Two Helices on a GrpB Family Protein: Reading an Interface Residue by Residue

The target is a GrpB family protein from bacteria, possibly one domain of it: MTGSEPAGSERYGGGAIVIHDYDPRWPARFAEERARIQAALGDLVVTIEHIGSTSVVGLAAKPIIDLLVGVRGLDEARAAAVQPMRALGYVYVAEYESWLPDEMLFRKGPPGPWTHHAHLMEPTGGRWEEYTLPRDYLRRNPEVARAYGQLKKSLALVFEDDIAGFRRAKRPFLEVILKRAREERART

The binder is a 67-residue miniprotein, and this is the starting design: MDDDDDDDDDDDDEEAEEFKKRVRDWIRALDRSSYSAKAREQAKKNLRNALRVFPRLLDDSSRERRR

Here is the predicted structure of the unmutated complex.
């Protein structure tokens, strides 16, 4: 099995950050996982959206599908969502809530590399649009999306396996994108 | 009015220049690295493209606020 696997394709922690060109299979991977999460969580789910860089056609990204899972109540999700999500193969990142108490984070991938992040929050909360507005802006502005993807490839080389430095370097660019998206929405 | 320290245009220009400075610093870091010439040149090309695109977004945002 080892000789047929792509070398270094999903390395974390001690390995290089790898940014892939856009993969047209990513929307189908989202839809498959959306259906699994919807079935597992039932009426707790209000809506599920494809977010993050894999939700933007043509945008180079790490091949990790980000799902924004709108739940009807986050306290209910804390009581009821953890075991069904684990049954789908997710790891609950409970410590994430010490930084962002309005969002639960689940990650799926082991024993292989991470493949999906599920972000559970109430859709009426103020942070929902921090995920959806940058996505929508980049979808409408493909030159910006391409430049952002190319930037991420270069930052992966500058920072190598310094994931925290990579995230810090990206943040001002995402903040500008979000600011522009909010300004455009305010005109409508 | 014209001698106010609260000029929004000056603040936006400073944000755009800070973006440019960060990107130029990363280009210089690649010049000092031990990466192959091919890897450095591709990364610099992408960073130069970011210098063209992202400061413009900051400038456009400033003009939108004034309108």
């Amino acid at each position: 099995m080892t000789g047929s696997e792509p070398a270094g394709s999903e390395r974390y922690g001690g390995g290089a950050i790898v940014i892939h060109d856009y993969d047209p299979r990513w929307p189908a991977r989202f839809a498959e996982e959306r259906a699994r999460i919807q079935a597992a969580l039932g009426d707790l789910v209000v809506t599920i959206e494809h977010i993050g860089s894999t939700s933007v056609v043509g945008l180079a990204a790490k091949p990790i599908i980000d799902l924004l899972v709108g739940v009807r109540g986050l306290d209910e999700a804390r009581a009821a969502a953890v075991q069904p999500m684990r049954a789908l193969g997710y790891v609950y990142v409970a410590e994430y809530e010490s930084w962002l108490p309005d969002e639960m984070l689940f990650r799926k991938g082991p024993p292989g590399p991470w493949t999906h992040h599920a972000h559970l929050m109430e859709p009426t909360g103020g942070r929902w649009e921090e995920y959806t507005l940058p996505r929508d802006y980049l979808r409408r502005n493909p030159e910006v999306a391409r430049a952002y993807g190319q930037l991420k490839k270069s930052l992966a080389l500058v920072f190598e396996d310094d994931i925290a430095g990579f995230r810090r370097a990206k943040r001002p660019f995402l903040e500008v994108i979000l600011k522009r998206a909010r300004e455009e929405r305010a005109r409508t | 009015m014209d001698d106010d320290d609260d000029d929004d245009d000056d603040d936006d220009d400073e944000e755009a220049e800070e973006f440019k400075k960060r990107v130029r610093d990363w280009i210089r870091a690649l010049d000092r690295s031990s990466y192959s010439a091919k890897a450095r040149e591709q990364a610099k090309k992408n960073l130069r493209n970011a210098l063209r695109v992202f400061p413009r977004l900051l400038d456009d945002s400033s003009r939108e606020r004034r309108r």

The site lies mostly on target helices. Its greasy part includes Val144, Ala147, Leu151, Leu155, Val158, Phe173 and Val176. Charged residues join in: Glu143, Lys179, Arg180, Glu183 and Arg187. The binder brings two helices joined by a loop. From helix 1, Phe19, Trp26 and Leu30 meet the greasy part; from helix 2, Val53, Phe54, Leu57 and Leu58 do the same. Ala43 sits against the target's Ser154, and Tyr35, in the loop, reaches Leu157.

Everything here, structures and outcomes alike, is computed by a prediction model, and no experiment has checked it.

Each variant is compared with the running best, which at first is the starting design.

1. The first variant is Q42H + A43D + L58N, all in helix 2. Basically, it pushes predicted binding sharply downward, and the running best stays. Before the change, Ala43 contacts Ser154 and hydrogen-bonds to it through its own backbone, Leu58 contacts Val176, and Gln42 has no steady contact. Afterwards the model can't place the binder with confidence, so there are no new contacts to read. One plausible factor is polar Asn58 replacing a greasy side chain beside Val176, but the three substitutions aren't separated.

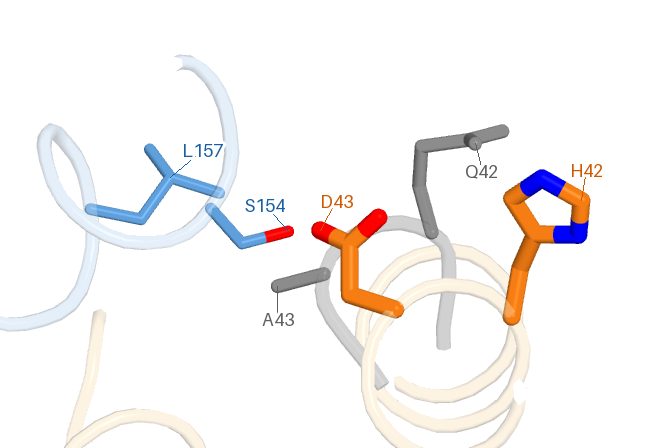
Close-up of A43D and Q42H, laid onto the earlier design's pose, near target residues Ser154 and Leu157, with the old side chains gray, the new ones orange and the target blue. In every panel, a dashed line is a polar contact in that particular model; a bond that most other predictions lack is treated as absent in the text.

2. Next comes F19W + A39L + F54L + D60L. The set is likely, relative to the running best, neutral for binding the target, and it isn't carried forward. In helix 1, Trp19 gives up Pro172, keeps Phe173 and picks up Leu151. In helix 2, Leu54 keeps only Phe173 of the five residues Phe54 touches, and Leu60 loses a backbone hydrogen bond to Arg180. Residue 39 stays at the edge of Leu157. Probably the site accepts these swaps because positions 19 and 54 both remain greasy.

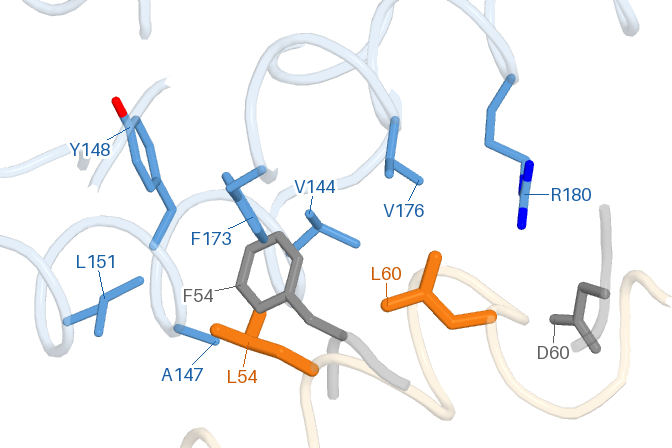
Close-up of F54L and D60L with target residues Val144, Ala147, Tyr148, Leu151, Phe173, Val176 and Arg180.

3. Now D12N + F19S + A43L. Introduced into the binder, the trio gives a predicted affinity that is badly compromised, so the running best holds. Phe19 starts out against Pro172 and Phe173, Ala43 against Ser154, and Asp12 only grazes Lys179. The new model has no trustworthy placement. Small, polar Ser19 can't replace the greasy surface of Phe19, which may be part of the problem; Leu43 is also bulkier than Ala43, and the variant doesn't tell them apart.

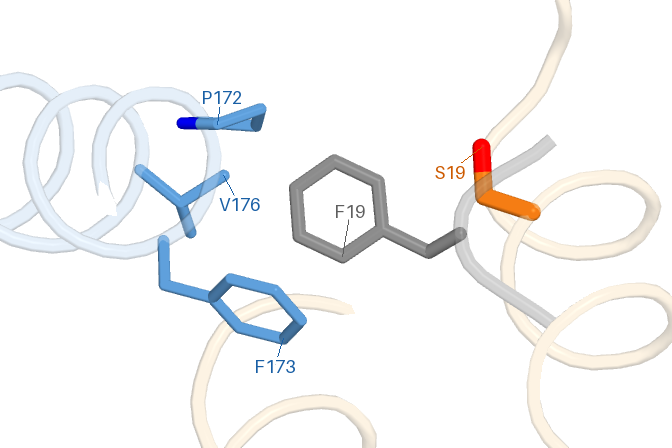
Close-up of F19S, laid onto the earlier design's pose, with target residues Pro172, Phe173 and Val176.

4. The next variant is E14R + E15I + D60E. Basically, it pushes predicted binding strongly upward, and all three substitutions are carried forward. Residues 14 and 15, in helix 1, have no steady contact afterwards. In helix 2, Asp60 holds Arg180 through a backbone hydrogen bond, while Glu60 forms a salt bridge with it. That pairing of opposite charges may help. Elsewhere, Ala50 gains Leu151 and Leu57 gains Tyr137, while Phe19 and Trp26 both lose Phe173. Credit stays with the group.

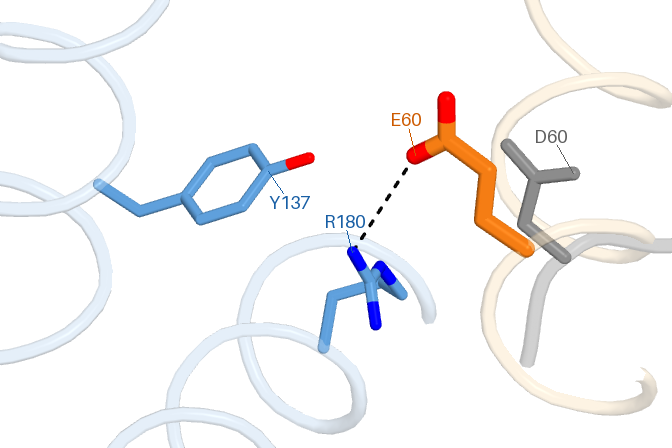
Close-up of D60E with target residues Tyr137 and Arg180.

5. From that new running best, we try L30D + A43K + A50P. The combination is likely, relative to the running best, strongly detrimental to binding the target, and it is set aside. Leu30, in helix 1, contacts Val158; Ala43 and Ala50, in helix 2, contact Ser154 and Leu151. None of these contacts can be read with confidence in the new model. A charged Asp30 facing greasy Val158 is a likely liability, and a proline within helix 2 is another candidate.

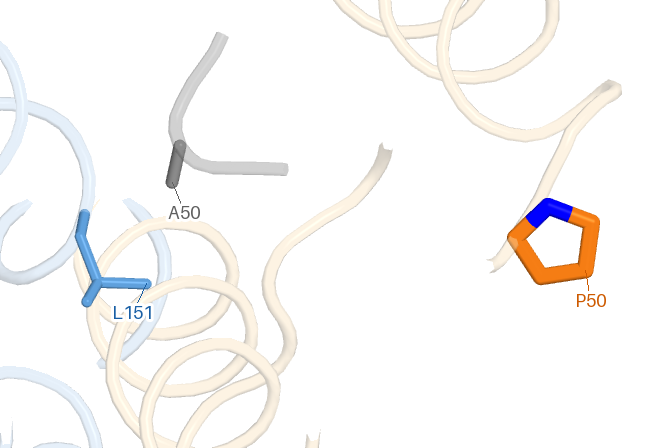
Close-up of A50P, laid onto the earlier design's pose, with target residue Leu151.

6. Here the variant is E17R + R22D + A29V + F54I. Introduced into the binder, the four substitutions give a predicted affinity that is improved, and they join the running best. In helix 1, residue 17 has no steady contact before or after, and residue 22 loses a marginal touch on Pro172. Val29 now sits properly against Val158, where Ala29 only brushes it. In helix 2, Ile54 keeps Phe173 but drops Pro172 and Val176. The extra greasy contact from Val29 is a reasonable partial explanation, though nothing isolates it.

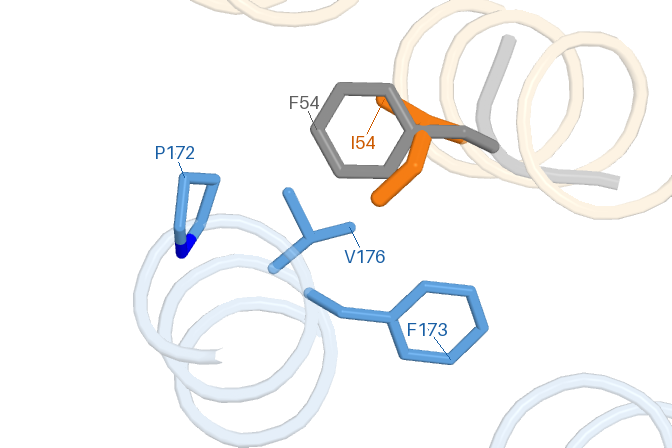
Close-up of F54I with target residues Pro172, Phe173 and Val176.

7. Then L30R + L57A + L58S + R65K. Basically, this pushes predicted binding steeply downward, and the running best is unchanged. Leu30 covers Val158; Leu57 touches Val144, Val176 and Arg180; Leu58 also meets Val176. Arg65 pairs with Glu183 while sitting near the like-charged Lys179. Confidence in the binder's placement is gone. Three leucines are lost at once, so reduced greasy contact is the likeliest reason, with no single position to blame.

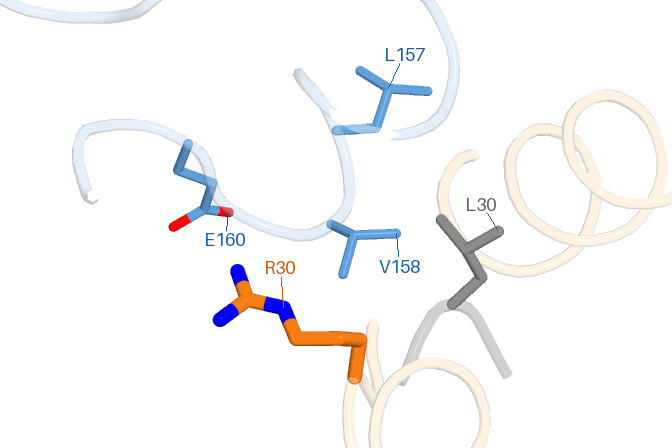
Close-up of L30R, laid onto the earlier design's pose, with target residues Leu157, Val158 and Glu160.

8. Now the acidic stretch at the start of the binder: D3E + D4A + D6R. The trio is likely, relative to the running best, neutral for binding the target, and it isn't adopted. None of these residues has a steady target contact before or after, even when Arg6 reverses the charge. That absence of contact probably explains the flat result.

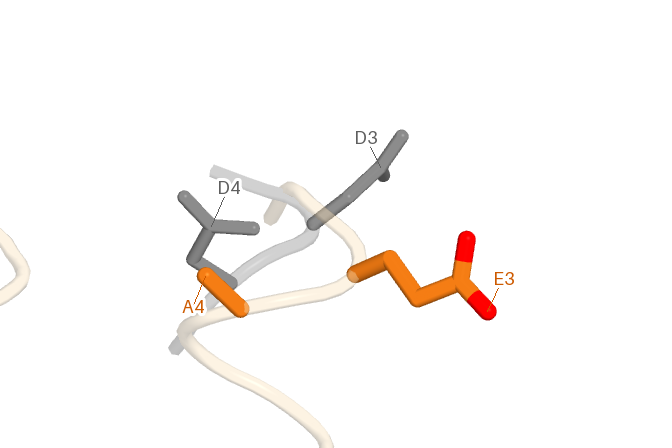
Close-up of D3E and D4A, with no target residue close enough to be drawn.

9. The next set is D8Y + A43F + E64A. Introduced into the binder, it gives a predicted affinity that is severely compromised, so the running best remains. This time the pose can be read. Phe43 keeps the backbone hydrogen bond to Ser154 and adds Lys153 and Leu157. Tyr8 loses a faint touch on Lys179. Ala64, though, no longer has the salt bridges that Glu64 makes with Arg180 and Arg187. Losing that charge pairing may well hurt, but the cost of bulky Phe43 can't be separated from it.

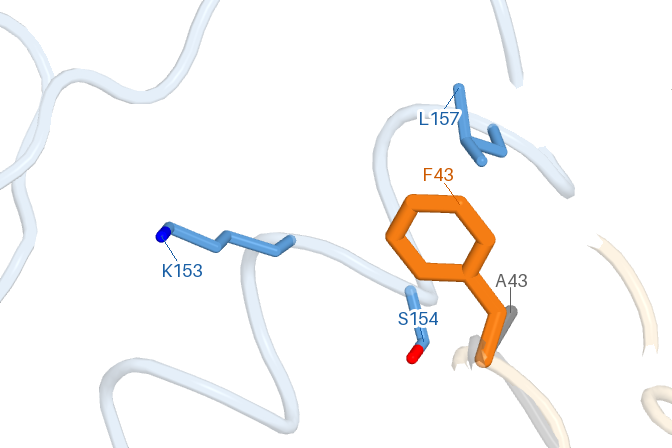
Close-up of A43F with target residues Lys153, Ser154 and Leu157.

10. We move to I27S + A39T + P55V. Basically, it pushes predicted binding upward, and all three substitutions are kept. Yet Ser27 in helix 1 and Val55 in helix 2 have no steady target contact, just like the residues they replace, and Thr39 still only skims Leu157. Elsewhere Val53 regains Ala147 and Leu58 reaches Lys179. The contacts at the changed positions don't explain the gain.

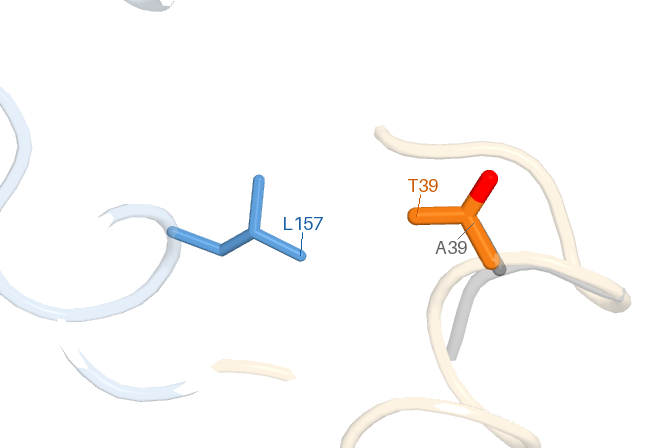
Close-up of A39T with target residue Leu157.

11. On this updated running best comes L57Y + E64Q + R67W. The variant is likely, relative to the running best, detrimental to binding the target, and it goes no further. Tyr57 gains a hydrogen bond to Glu143 but loses Val176. Gln64 trades its salt bridges with Arg180 and Arg187 for a hydrogen bond to Arg187. Trp67, at the tail, finds no steady partner. Neutral Gln64 can't match the charge pairing of Glu64, which may contribute.

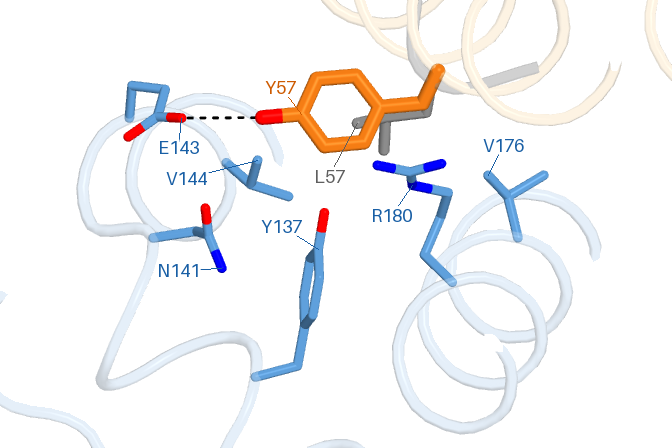
Close-up of L57Y with target residues Tyr137, Asn141, Glu143, Val144, Val176 and Arg180.

12. Next, I15V + Y35T + A43S. Introduced into the binder, these give a predicted affinity that is conserved, and the running best stays put. Ser43 retains both the contact and the backbone hydrogen bond to Ser154, probably because it is nearly as small as alanine. Val15 still just reaches Val176. Thr35, in the loop, loses the hydrogen bonds Tyr35 makes to Glu160 and to the backbone of Leu157, with no visible penalty overall.

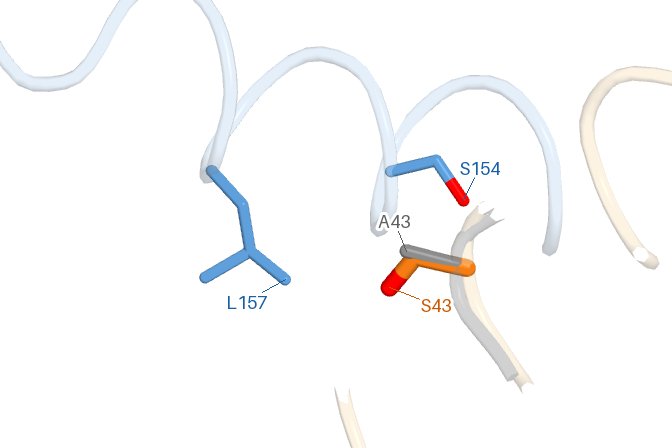
Close-up of A43S with target residues Ser154 and Leu157.

13. Now two tryptophans and a tyrosine: D12W + N46Y + V53W. Basically, the set pushes predicted binding nowhere, and it is left out. Trp12 swaps a salt bridge with Lys179 for contacts with Glu175, Val176 and Lys179. Tyr46 stays on Gln150. Trp53 keeps Val144, Ala147 and Phe173 and adds Glu143. Meanwhile Leu57 loses Val144 and Glu60 loses its salt bridge with Arg180, so gains and losses may offset each other.

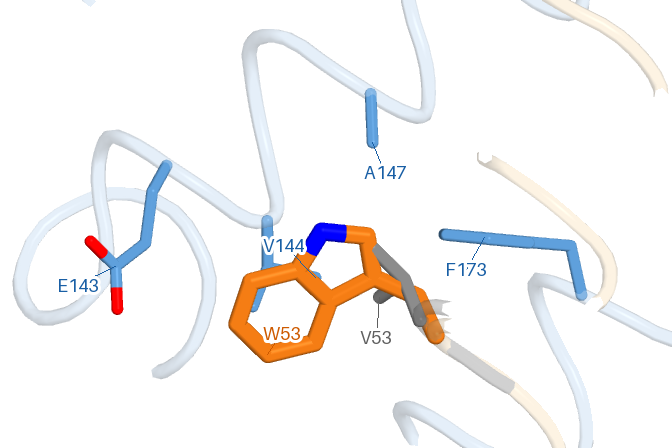
Close-up of V53W with target residues Glu143, Val144, Ala147 and Phe173.

14. Then D12N + R56Q + R65H. The trio is likely, relative to the running best, neutral for binding the target, and it isn't taken up. Asn12 replaces the salt bridge to Lys179 with a hydrogen bond. Gln56 gives up a marginal touch on Glu143 and Val144. His65 has no steady contact, whereas Arg65 sits near like-charged Lys179. Easing that repulsion could offset the lost salt bridge.

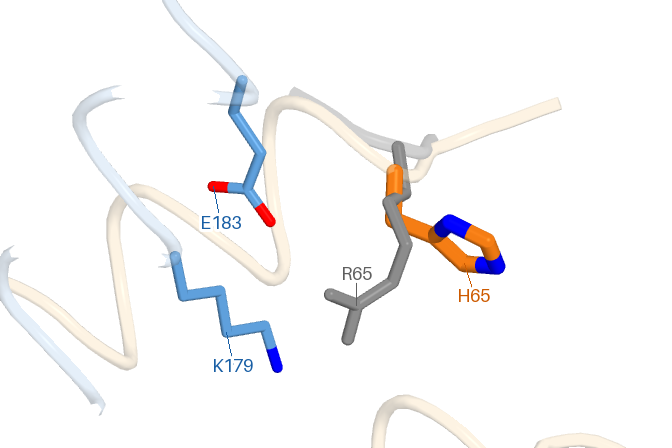
Close-up of R65H with target residues Lys179 and Glu183.

15. Here the variant is V29T + S34G + E60Q. Introduced into the binder, it gives a predicted affinity that is conserved, so the running best is retained. Thr29 still contacts Val158, and Gly34 in the loop, like Ser34, has no steady contact. Gln60 loses the salt bridge with Arg180 because it carries no charge, while Ser61 gains a hydrogen bond to the same arginine, which may compensate.

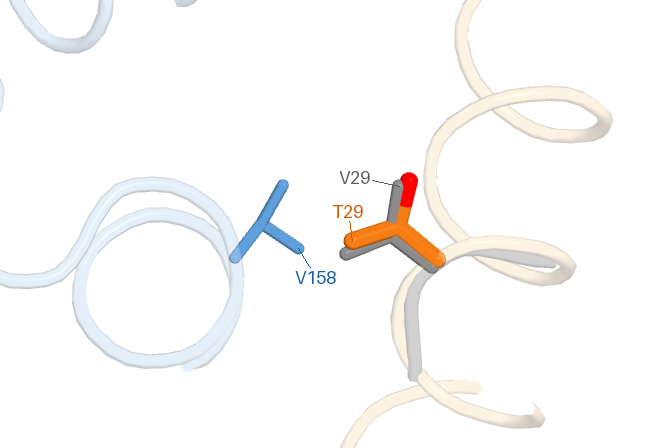
Close-up of V29T with target residue Val158.

The overall best is therefore the running best set by I27S + A39T + P55V, which also carries the substitutions kept earlier. It is predicted to be far better than the starting design: MDDDDDDDDDDDDRIAREFKKDVRDWSRVLDRSSYSAKTREQAKKNLRNALRVIVRLLDESSRERRR

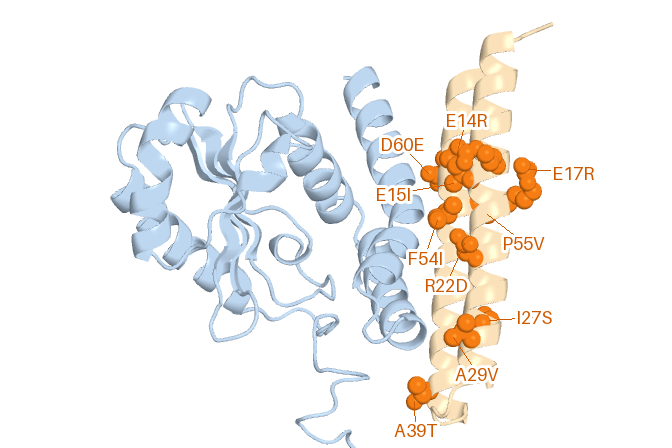
The whole final complex, with the target pale blue, the binder pale orange and the side chains that differ from the start shown as orange spheres.

So what does this target want from a binder? The predictions favor greasy side chains from both helices. Keep Leu30 against Val158, and Leu57 and Leu58 around Val176: every polar, charged or shortened replacement tried there sits in a losing variant, though always in company. Position 19 tolerates Trp as well as Phe, while Ser appears only in a failure. Position 54 accepts Phe, Leu or Ile, and position 53 accepts Val or Trp.

Keep residue 43 small beside Ser154. Ala and Ser hold up; Asp, Leu, Lys and Phe all occur in much weaker variants, though never alone. Avoid proline at position 50, with the same caution.

For charge, Glu64 facing Arg180 and Arg187 looks worth keeping, since both variants that neutralize it lose ground. Glu60 is less certain: it arrives with a large gain, yet Gln60 later costs nothing visible. Residues 3, 4 and 6 make no steady contact and seem free to vary. And some gains, like the one with I27S + A39T + P55V, aren't explained by the contacts at all.